# A nanobody on the sheet and helix of the ribonuclease P protein

The surface covered by this nanobody was a stretch of β-sheet and a neighbouring helix bearing aromatic side chains, on the ribonuclease P protein component from Bacillota. Every structure and outcome here was computed, with a prediction rather than an experiment deciding each comparison.

Target sequence: MKQYESLKKSGDFSLVYHQGQSKANRQLVMYIRENGLGKNRLGISVSKKIGNSVVRHRLTRVIREVYRLNKEELIQGLDIVVIARGGAKGKGYEDLKGSFFHLAGLHKIVKK

Starting nanobody: QVQLQESGGGLVQAGGSLRLSCAASGSISSFDNTGWYRQAPGKLRELVAAIILDVMIFYADSVKGRFTISRDNAKNTVYLQMNSLKAEDTAVYYCNAGNHEGVDMPQYWGQGTQVTVSS

A model of the two together, with the target as the first chain:
Amino acid sequence: MKQYESLKKSGDFSLVYHQGQSKANRQLVMYIRENGLGKNRLGISVSKKIGNSVVRHRLTRVIREVYRLNKEELIQGLDIVVIARGGAKGKGYEDLKGSFFHLAGLHKIVKK
Amino acid sequence: QVQLQESGGGLVQAGGSLRLSCAASGSISSFDNTGWYRQAPGKLRELVAAIILDVMIFYADSVKGRFTISRDNAKNTVYLQMNSLKAEDTAVYYCNAGNHEGVDMPQYWGQGTQVTVSS
Repeated sequence: MKQYESLKKSGDFSLVYHQGQSKANRQLVMYIRENGLGKNRLGISVSKKIGNSVVRHRLTRVIREVYRLNKEELIQGLDIVVIARGGAKGKGYEDLKGSFFHLAGLHKIVKK
Repeated sequence: QVQLQESGGGLVQAGGSLRLSCAASGSISSFDNTGWYRQAPGKLRELVAAIILDVMIFYADSVKGRFTISRDNAKNTVYLQMNSLKAEDTAVYYCNAGNHEGVDMPQYWGQGTQVTVSS
């Protein structure tokens, strides 16, 4: 299940074009914004360059599991959009967890 | 440097359609993001539509269902199909392109094309 459809209109707008709120590495792009809800929401998208629908669906599930199993390590009140790039192809849970939390660290959204 | 040139603006009657084009004068093939903004008199420039990494498409709520962004990679051109136009869509429309570079995301802007919707 994707969390992205839960984002508010103004949140979608701000996430795309407040580039000071985006960070990227070879595997992922992460957009964040404060949402005022006291809880986090997640959206996931996967580049078509990675593979067919089966490959992309698998990658979506892995990223969702990274978030689901580790979400308590994040500060709350954020809309988070993650886009998988070509470098994510063939990566497993541990690699994508590392990539996800690398970007979360750059955004300074990891709890102490 | 990449230069972006918008075309296709003009005067159109409410309920009508226009198709905007944004042609790159240089190499655009590596840009991660492309999009359209607009600015009406006395208002701030606002996002209309964007394509990110060829997979995510965003629309302002005010244009959803009426506008469609698309990209022709062979022609290095981005399009905005605007249907069911309203007086509120009157604005200068700007093309934008950029990349993700980790900390920074360089951006290029066109000069704009006027769209005027008469009632």

Numbering runs sequentially along each chain, not by an antibody scheme. At the start, binder Tyr37, Leu47, Ala50 and Ala60 lay against target Phe13 and Tyr17 on the helix. CDR2 reached across the sheet to target Ser45 and Ile83, while CDR3 His100 sat on target Ala24 and Val29. Each trial mutated the parent, meaning the best design up to that point.

## CDR2 and CDR3 across the sheet

In trial 1, the p.Met56Leu, p.His100Phe and p.Met105Leu variant was predicted to engage the target less strongly than the parent. Binder Met56 had rested on target Ser45, Val81 and Ile83, His100 had hydrogen-bonded to target Tyr31, and Met105 had no stable partner. Phenylalanine cannot make that hydrogen bond, but the variant could not be placed reliably, so the cause remained open.

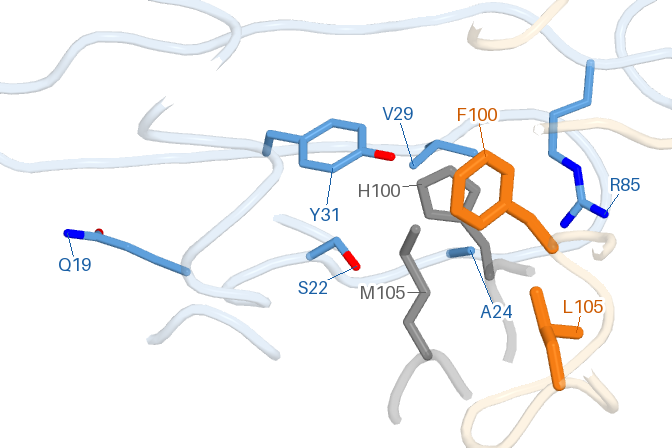
Binder p.His100Phe and p.Met105Leu near target Ser22, Ala24, Val29 and Tyr31, with old side chains gray, new ones orange and target residues blue. Each close-up shows one of several predicted models, with close polar atoms joined by dashes; the text goes by what most predictions agree on, which may be fewer bonds.

Predicted affinity after p.Val55Ala and p.Phe58Leu, in trial 2, came out much higher, and this became the parent. Binder Val55 had leaned on target Val46 and Ser47, whereas Ala55 made a backbone hydrogen bond to target Ser45. Its neighbours followed, Leu53 bonding through backbone to target Ser47 and Asp54 pairing main chains with target Lys48. Position 58 shifted from target Asp12 and Val16 onto Phe13 and Tyr17, a good hydrophobic match for leucine. Smaller side chains may have let CDR2 settle closer, though neither mutation was tested alone.

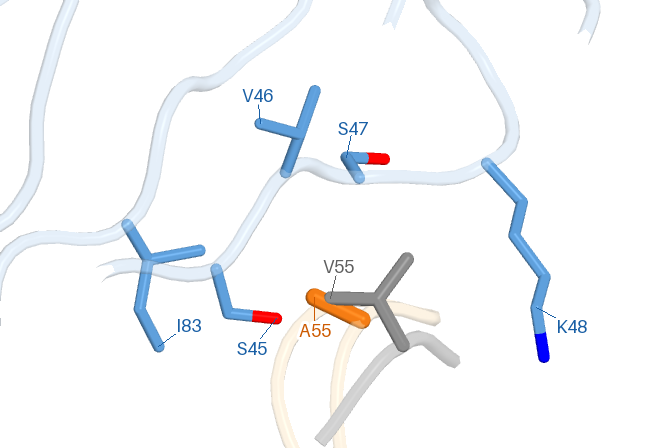
Binder p.Val55Ala beside target Ser45, Val46, Ser47 and Lys48.

Trial 3 combined p.Ala55Glu, p.Gly102Glu and p.Val103Gln, and the prediction was, in short, much worse. In the parent, binder Gly102 grazed target Ala24, while Val103 paired with that residue's backbone and touched target Leu106. No dependable binding mode emerged for the variant. Long polar side chains plausibly fitted poorly where Ala55 and Val103 brought the main chains close.

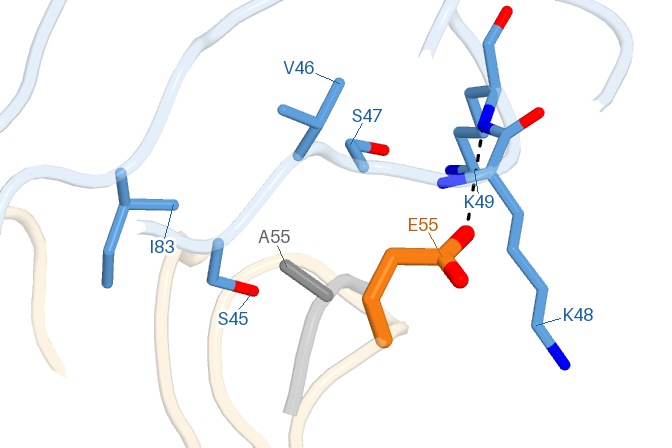
Binder p.Ala55Glu beside target Ser45, Ser47, Lys48 and Lys49.

The set p.Asp32Ser, p.Gly102Leu and p.Val103Ile in trial 4 deserved a look because it sharply impaired modelled binding. Serine gave up the salt bridge from binder Asp32, in CDR1, to target Arg85, although binder Glu101 took over that partner. Leu102 still only brushed target Ala24, and Ile103 kept the backbone pairing but left target Leu106. Binder His100 also slid off target Ala24 and Val29, suggesting that CDR3 had been displaced.

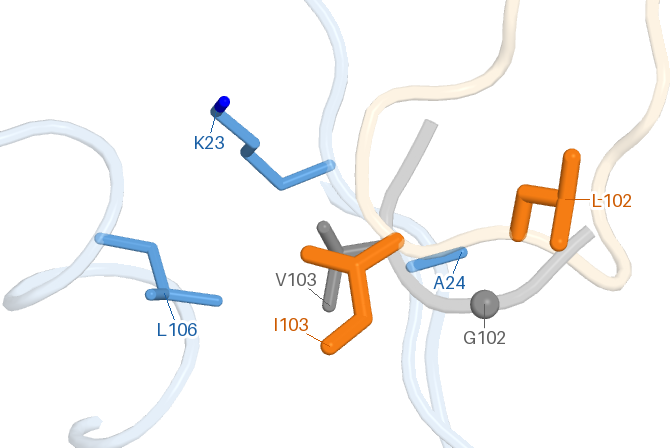
Binder p.Val103Ile and p.Gly102Leu near target Lys23, Ala24 and Leu106.

Modelling p.Leu53Ile, p.Ala55Thr and p.Leu58Asp in trial 5 suggested far poorer binding. Binder Ile53 still covered target Val29 and Ile83 but lost the backbone bond to Ser47. Thr55 hydrogen-bonded to target Ser45, yet leaned on Val46 and Ser47 as valine once had, and binder Asp54 lost its main-chain pairing. Asp58 abandoned target Phe13 and Tyr17 for hydrogen bonds to Ser14 and His18. These new polar contacts apparently did not repay the lost backbone fit and hydrophobic cover.

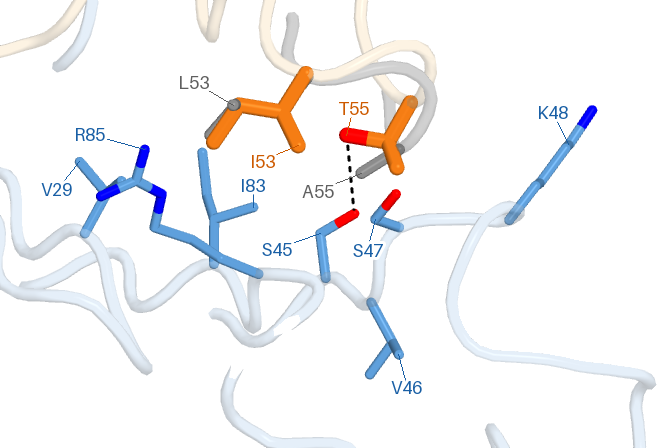
Binder p.Ala55Thr and p.Leu53Ile near target Val29, Ser45, Ser47 and Ile83.

## The aromatic patch and the CDR3 flank

With p.Ile52Val, p.Gly98Ala and p.Met105Leu, in trial 6, the binder's engagement was expected to be enhanced, and all were carried forward. Shortening binder residue 52 kept target Tyr17 and released Ile83. Position 98 had no lasting target contact before or after, and position 105 went from skimming target Ser22 and Tyr31 to skimming Ser22 alone. The contacts did not explain the gain, though alanine in place of glycine might have steadied the base of CDR3.

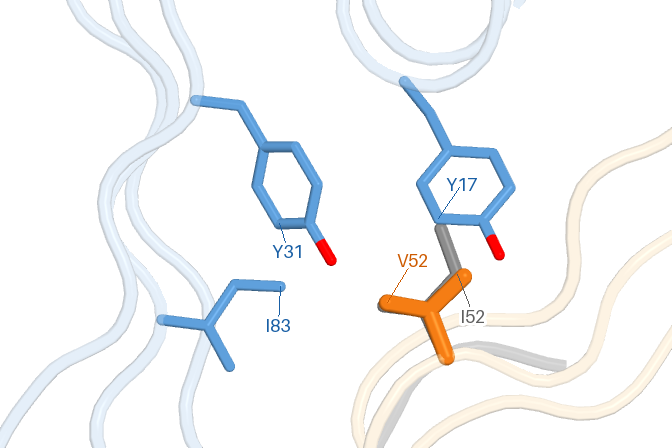
Binder p.Ile52Val among target Tyr17, Tyr31 and Ile83.

In trial 7, the p.Met56Leu, p.Glu101Ile and p.Pro106Val variant was predicted to engage more strongly, and it became the parent. Binder Leu56 lay on target Phe13 and Ser45 just as methionine had, and positions 101 and 106 stayed out of steady contact, so the interface offered no clear explanation. Notably, Leu56 and Leu105 had both belonged to the unfavourable set in trial 1, so that result had not ruled out either.

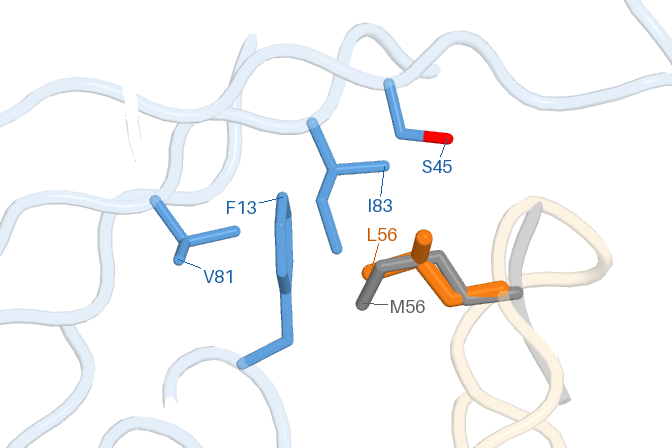
Binder p.Met56Leu near target Phe13, Ser45, Val81 and Ile83.

Computed affinity following p.His100Gln, p.Val103Asp and p.Asp104Glu in trial 8 was much lower. Binder Gln100 kept target Ala24 but traded Val29 and a hydrogen bond with Ser22 for one with Arg85. Asp103 retained the backbone pairing and target Leu106 but no longer packed against Lys23, while Glu104 preserved the salt bridge to that lysine. A carboxylate beside a leucine was a plausible cost, as was losing the ring at 100. Binder Leu58 also came off target Phe13.

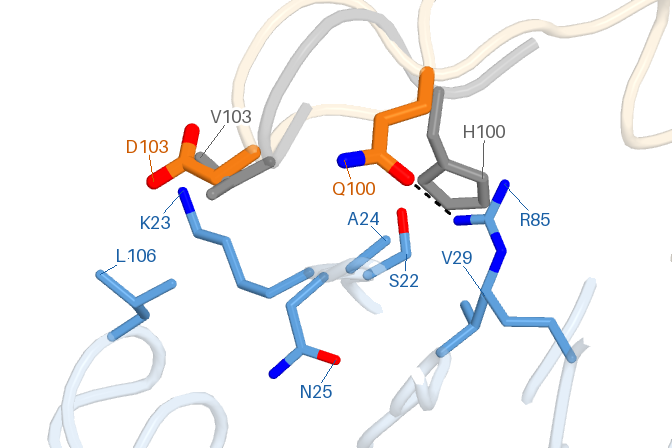
Binder p.His100Gln and p.Val103Asp near target Ser22, Lys23, Ala24, Arg85 and Leu106.

## The CDR2 turn and the adjoining loops

The forecast for p.Ala55Ile with p.Val103Ser, trial 9, was in brief far worse. Binder Ile55 pressed on target Ser45, Val46 and Ser47, and the backbone bonds from binder residues 53 to 55 disappeared, as though the branched side chain propped the turn away. Ser103 still paired with target Ala24 but no longer packed on Lys23 or Leu106. Either mutation could have been responsible.

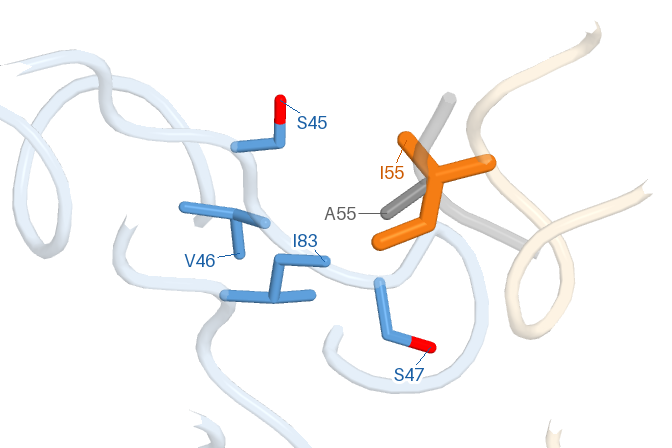
Binder p.Ala55Ile against target Ser45, Val46 and Ser47.

Trial 10 introduced p.Ser29Ala, p.Leu53Val and p.Asp54Pro, which were instructive because they greatly weakened predicted binding. Binder Ser29 had only a glancing contact with target Lys49 to lose. Val53, however, scarcely reached target Ile83 and missed Val29 and Ser47. Proline has neither an amide hydrogen nor a charge, and Pro54 rested on target Ser47 and Ile83 without the main-chain pairing to Lys48 or the salt bridge to Lys49. Binder Ala55 and Leu56 also let go of target Ser45.

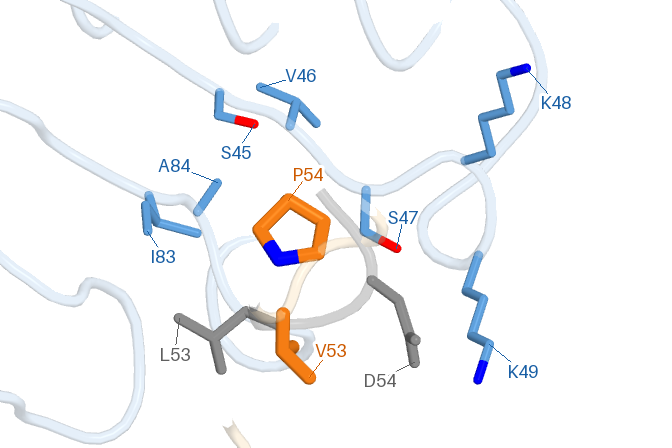
Binder p.Asp54Pro and p.Leu53Val near target Ser47, Lys48, Lys49 and Ile83.

Calculations on p.Leu53Gly, p.Leu58Met and p.Gly102Leu in trial 11 pointed to much poorer binding. Binder Met58 kept leucine's hold on target Phe13 and Tyr17, and Leu102 remained marginal at target Ala24. Gly53 was the likelier cause, since it had no side chain to cover target Val29 and Ile83. The turn also lost its backbone bonds to target Ser45 and Ser47 and its salt bridge to Lys49.

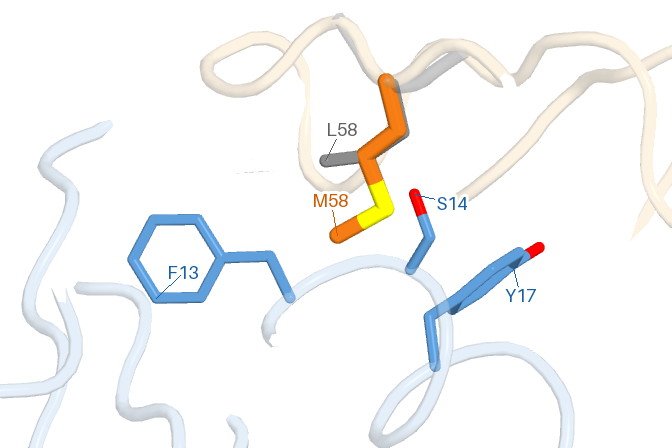
Binder p.Leu58Met beside target Phe13, Ser14 and Tyr17.

When the binder took on p.Phe31Met and p.His100Phe in trial 12, its predicted engagement was roughly preserved, and the parent was kept. Binder position 31 made no steady contact either way. Phe100 gave up the hydrogen bond to target Ser22 but spread over Ser22, Lys23, Ala24 and Val29. In this background, packing by a similarly sized ring seemed able to stand in for the polar contact.

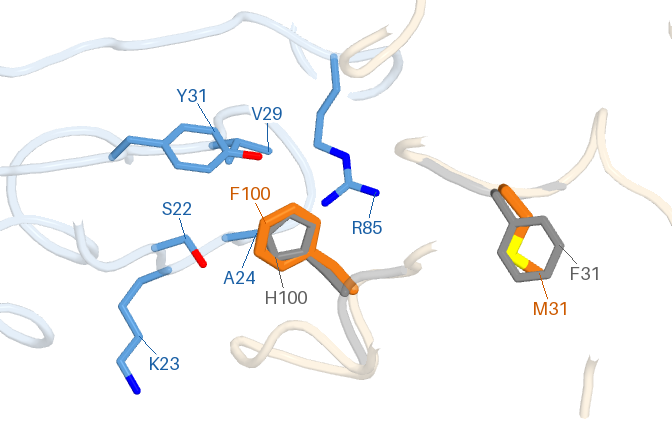
Binder p.His100Phe and p.Phe31Met, with target Ser22, Lys23, Ala24, Val29 and Arg85.

In trial 13, the p.Asp54Pro and p.Ala55Ser variant was modelled as engaging far less strongly than the parent. Binder Pro54 just grazed target Lys49, and Ser55 only brushed target Ser47 and Lys48. The turn's backbone bonds and salt bridge were gone, and binder Leu53 left target Val29. As in trial 10, proline probably disrupted the turn, so this said little about serine itself.

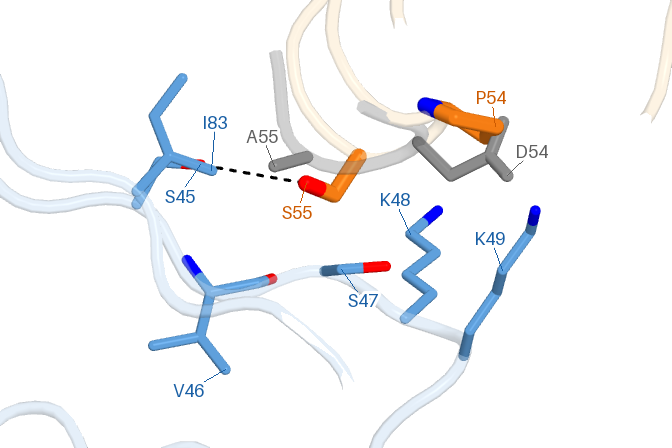
Binder p.Asp54Pro and p.Ala55Ser near target Ser45, Ser47, Lys48 and Lys49.

Expected affinity after p.Ser29Ile and p.Leu53Phe, trial 14, was lower. Binder Ile29 lost the faint contact with target Lys49. Phe53 still covered target Val29 and Ile83, but it dropped the backbone bond to Ser47 and extended to Arg85, whose salt bridge with binder Asp32 vanished. The ring may have crowded the arginine, though the setback was milder than in the other trials that changed residue 53.

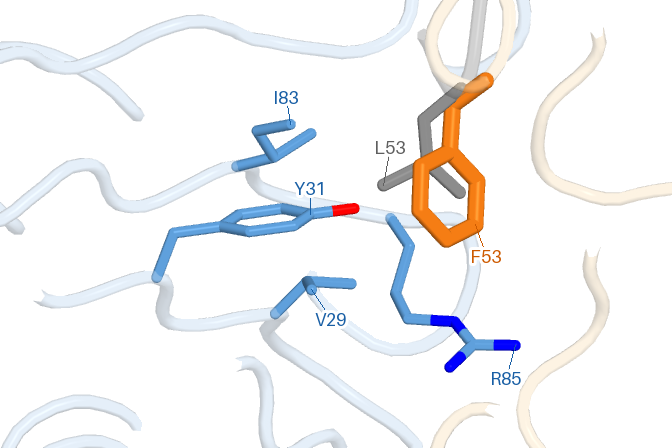
Binder p.Leu53Phe among target Val29, Tyr31, Ile83 and Arg85.

For p.Leu53Thr, p.Asp54Lys and p.His100Trp in trial 15, the computed verdict was much worse. Binder Thr53 kept target Ile83 but not Val29. Lys54 made a backbone bond to target Ser47, but lost the pairing with Lys48 and replaced the acidic partner of Lys49 with a like charge. Trp100 covered the same target residues as the tolerated Phe100, which cast more suspicion on the CDR2 mutations.

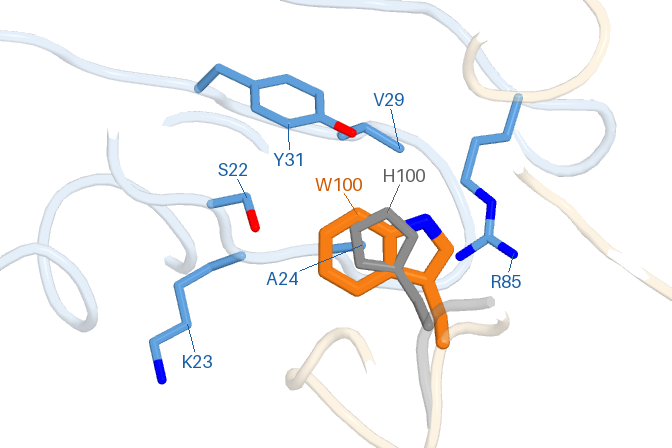
Binder p.His100Trp over target Ser22, Lys23, Ala24 and Val29.

Trial 16 brought p.Asp32Trp, p.Ala55Leu and p.His100Leu, a combination that severely impaired predicted binding. Binder Trp32 lay on target Val29 and Arg85 in place of the salt bridge, and Leu100 retained only target Ala24. Leu55 behaved like Ile55, packing along target Ser45 to Ser47 while the turn lost its backbone bonds, and here its salt bridge to Lys49 too. Added hydrophobic bulk seemed a poor substitute for those interactions.

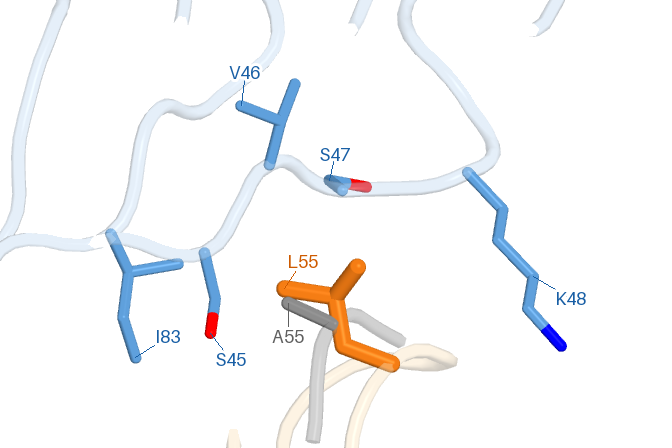
Binder p.Ala55Leu against target Ser45, Val46, Ser47 and Lys48.

## The whole interface

The best design was the parent established in trial 7, carrying p.Ile52Val, p.Val55Ala, p.Met56Leu, p.Phe58Leu, p.Gly98Ala, p.Glu101Ile, p.Met105Leu and p.Pro106Val. It was predicted to bind far better than the start, with a confidently modelled interface.

Final nanobody: QVQLQESGGGLVQAGGSLRLSCAASGSISSFDNTGWYRQAPGKLRELVAAIVLDALILYADSVKGRFTISRDNAKNTVYLQMNSLKAEDTAVYYCNAANHIGVDLVQYWGQGTQVTVSS

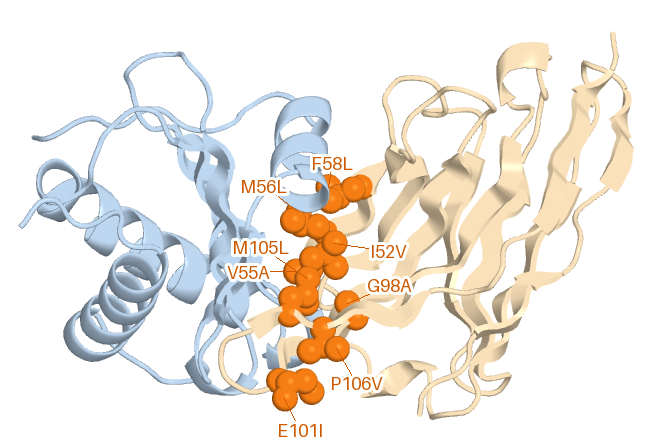
The final complex, with the target pale blue, the binder pale orange and side chains that differ from the start as orange spheres.

Because mutations always came in groups, preferences at single positions remained inferences. The predictions chiefly favoured a CDR2 turn lying close enough for backbone bonds to target Ser45, Ser47 and Lys48. That meant a small alanine at binder 55, leucine at 53 over target Val29 and Ile83, and aspartate at 54 facing target Lys49. Target Phe13 and Tyr17 were best met by aliphatic side chains at binder 52, 56 and 58, supported by framework Leu47 and Ala50.

Across the sheet, the models favoured histidine or phenylalanine at binder 100 over target Ala24 and Val29, valine at 103 against target Lys23 and Leu106, and acids at 32 and 104 opposite target Arg85 and Lys23. They argued against bulk at binder 55, proline or lysine at 54, shortening or reshaping 53, a charge at 58, polar residues at 103 and removing the acid at 32.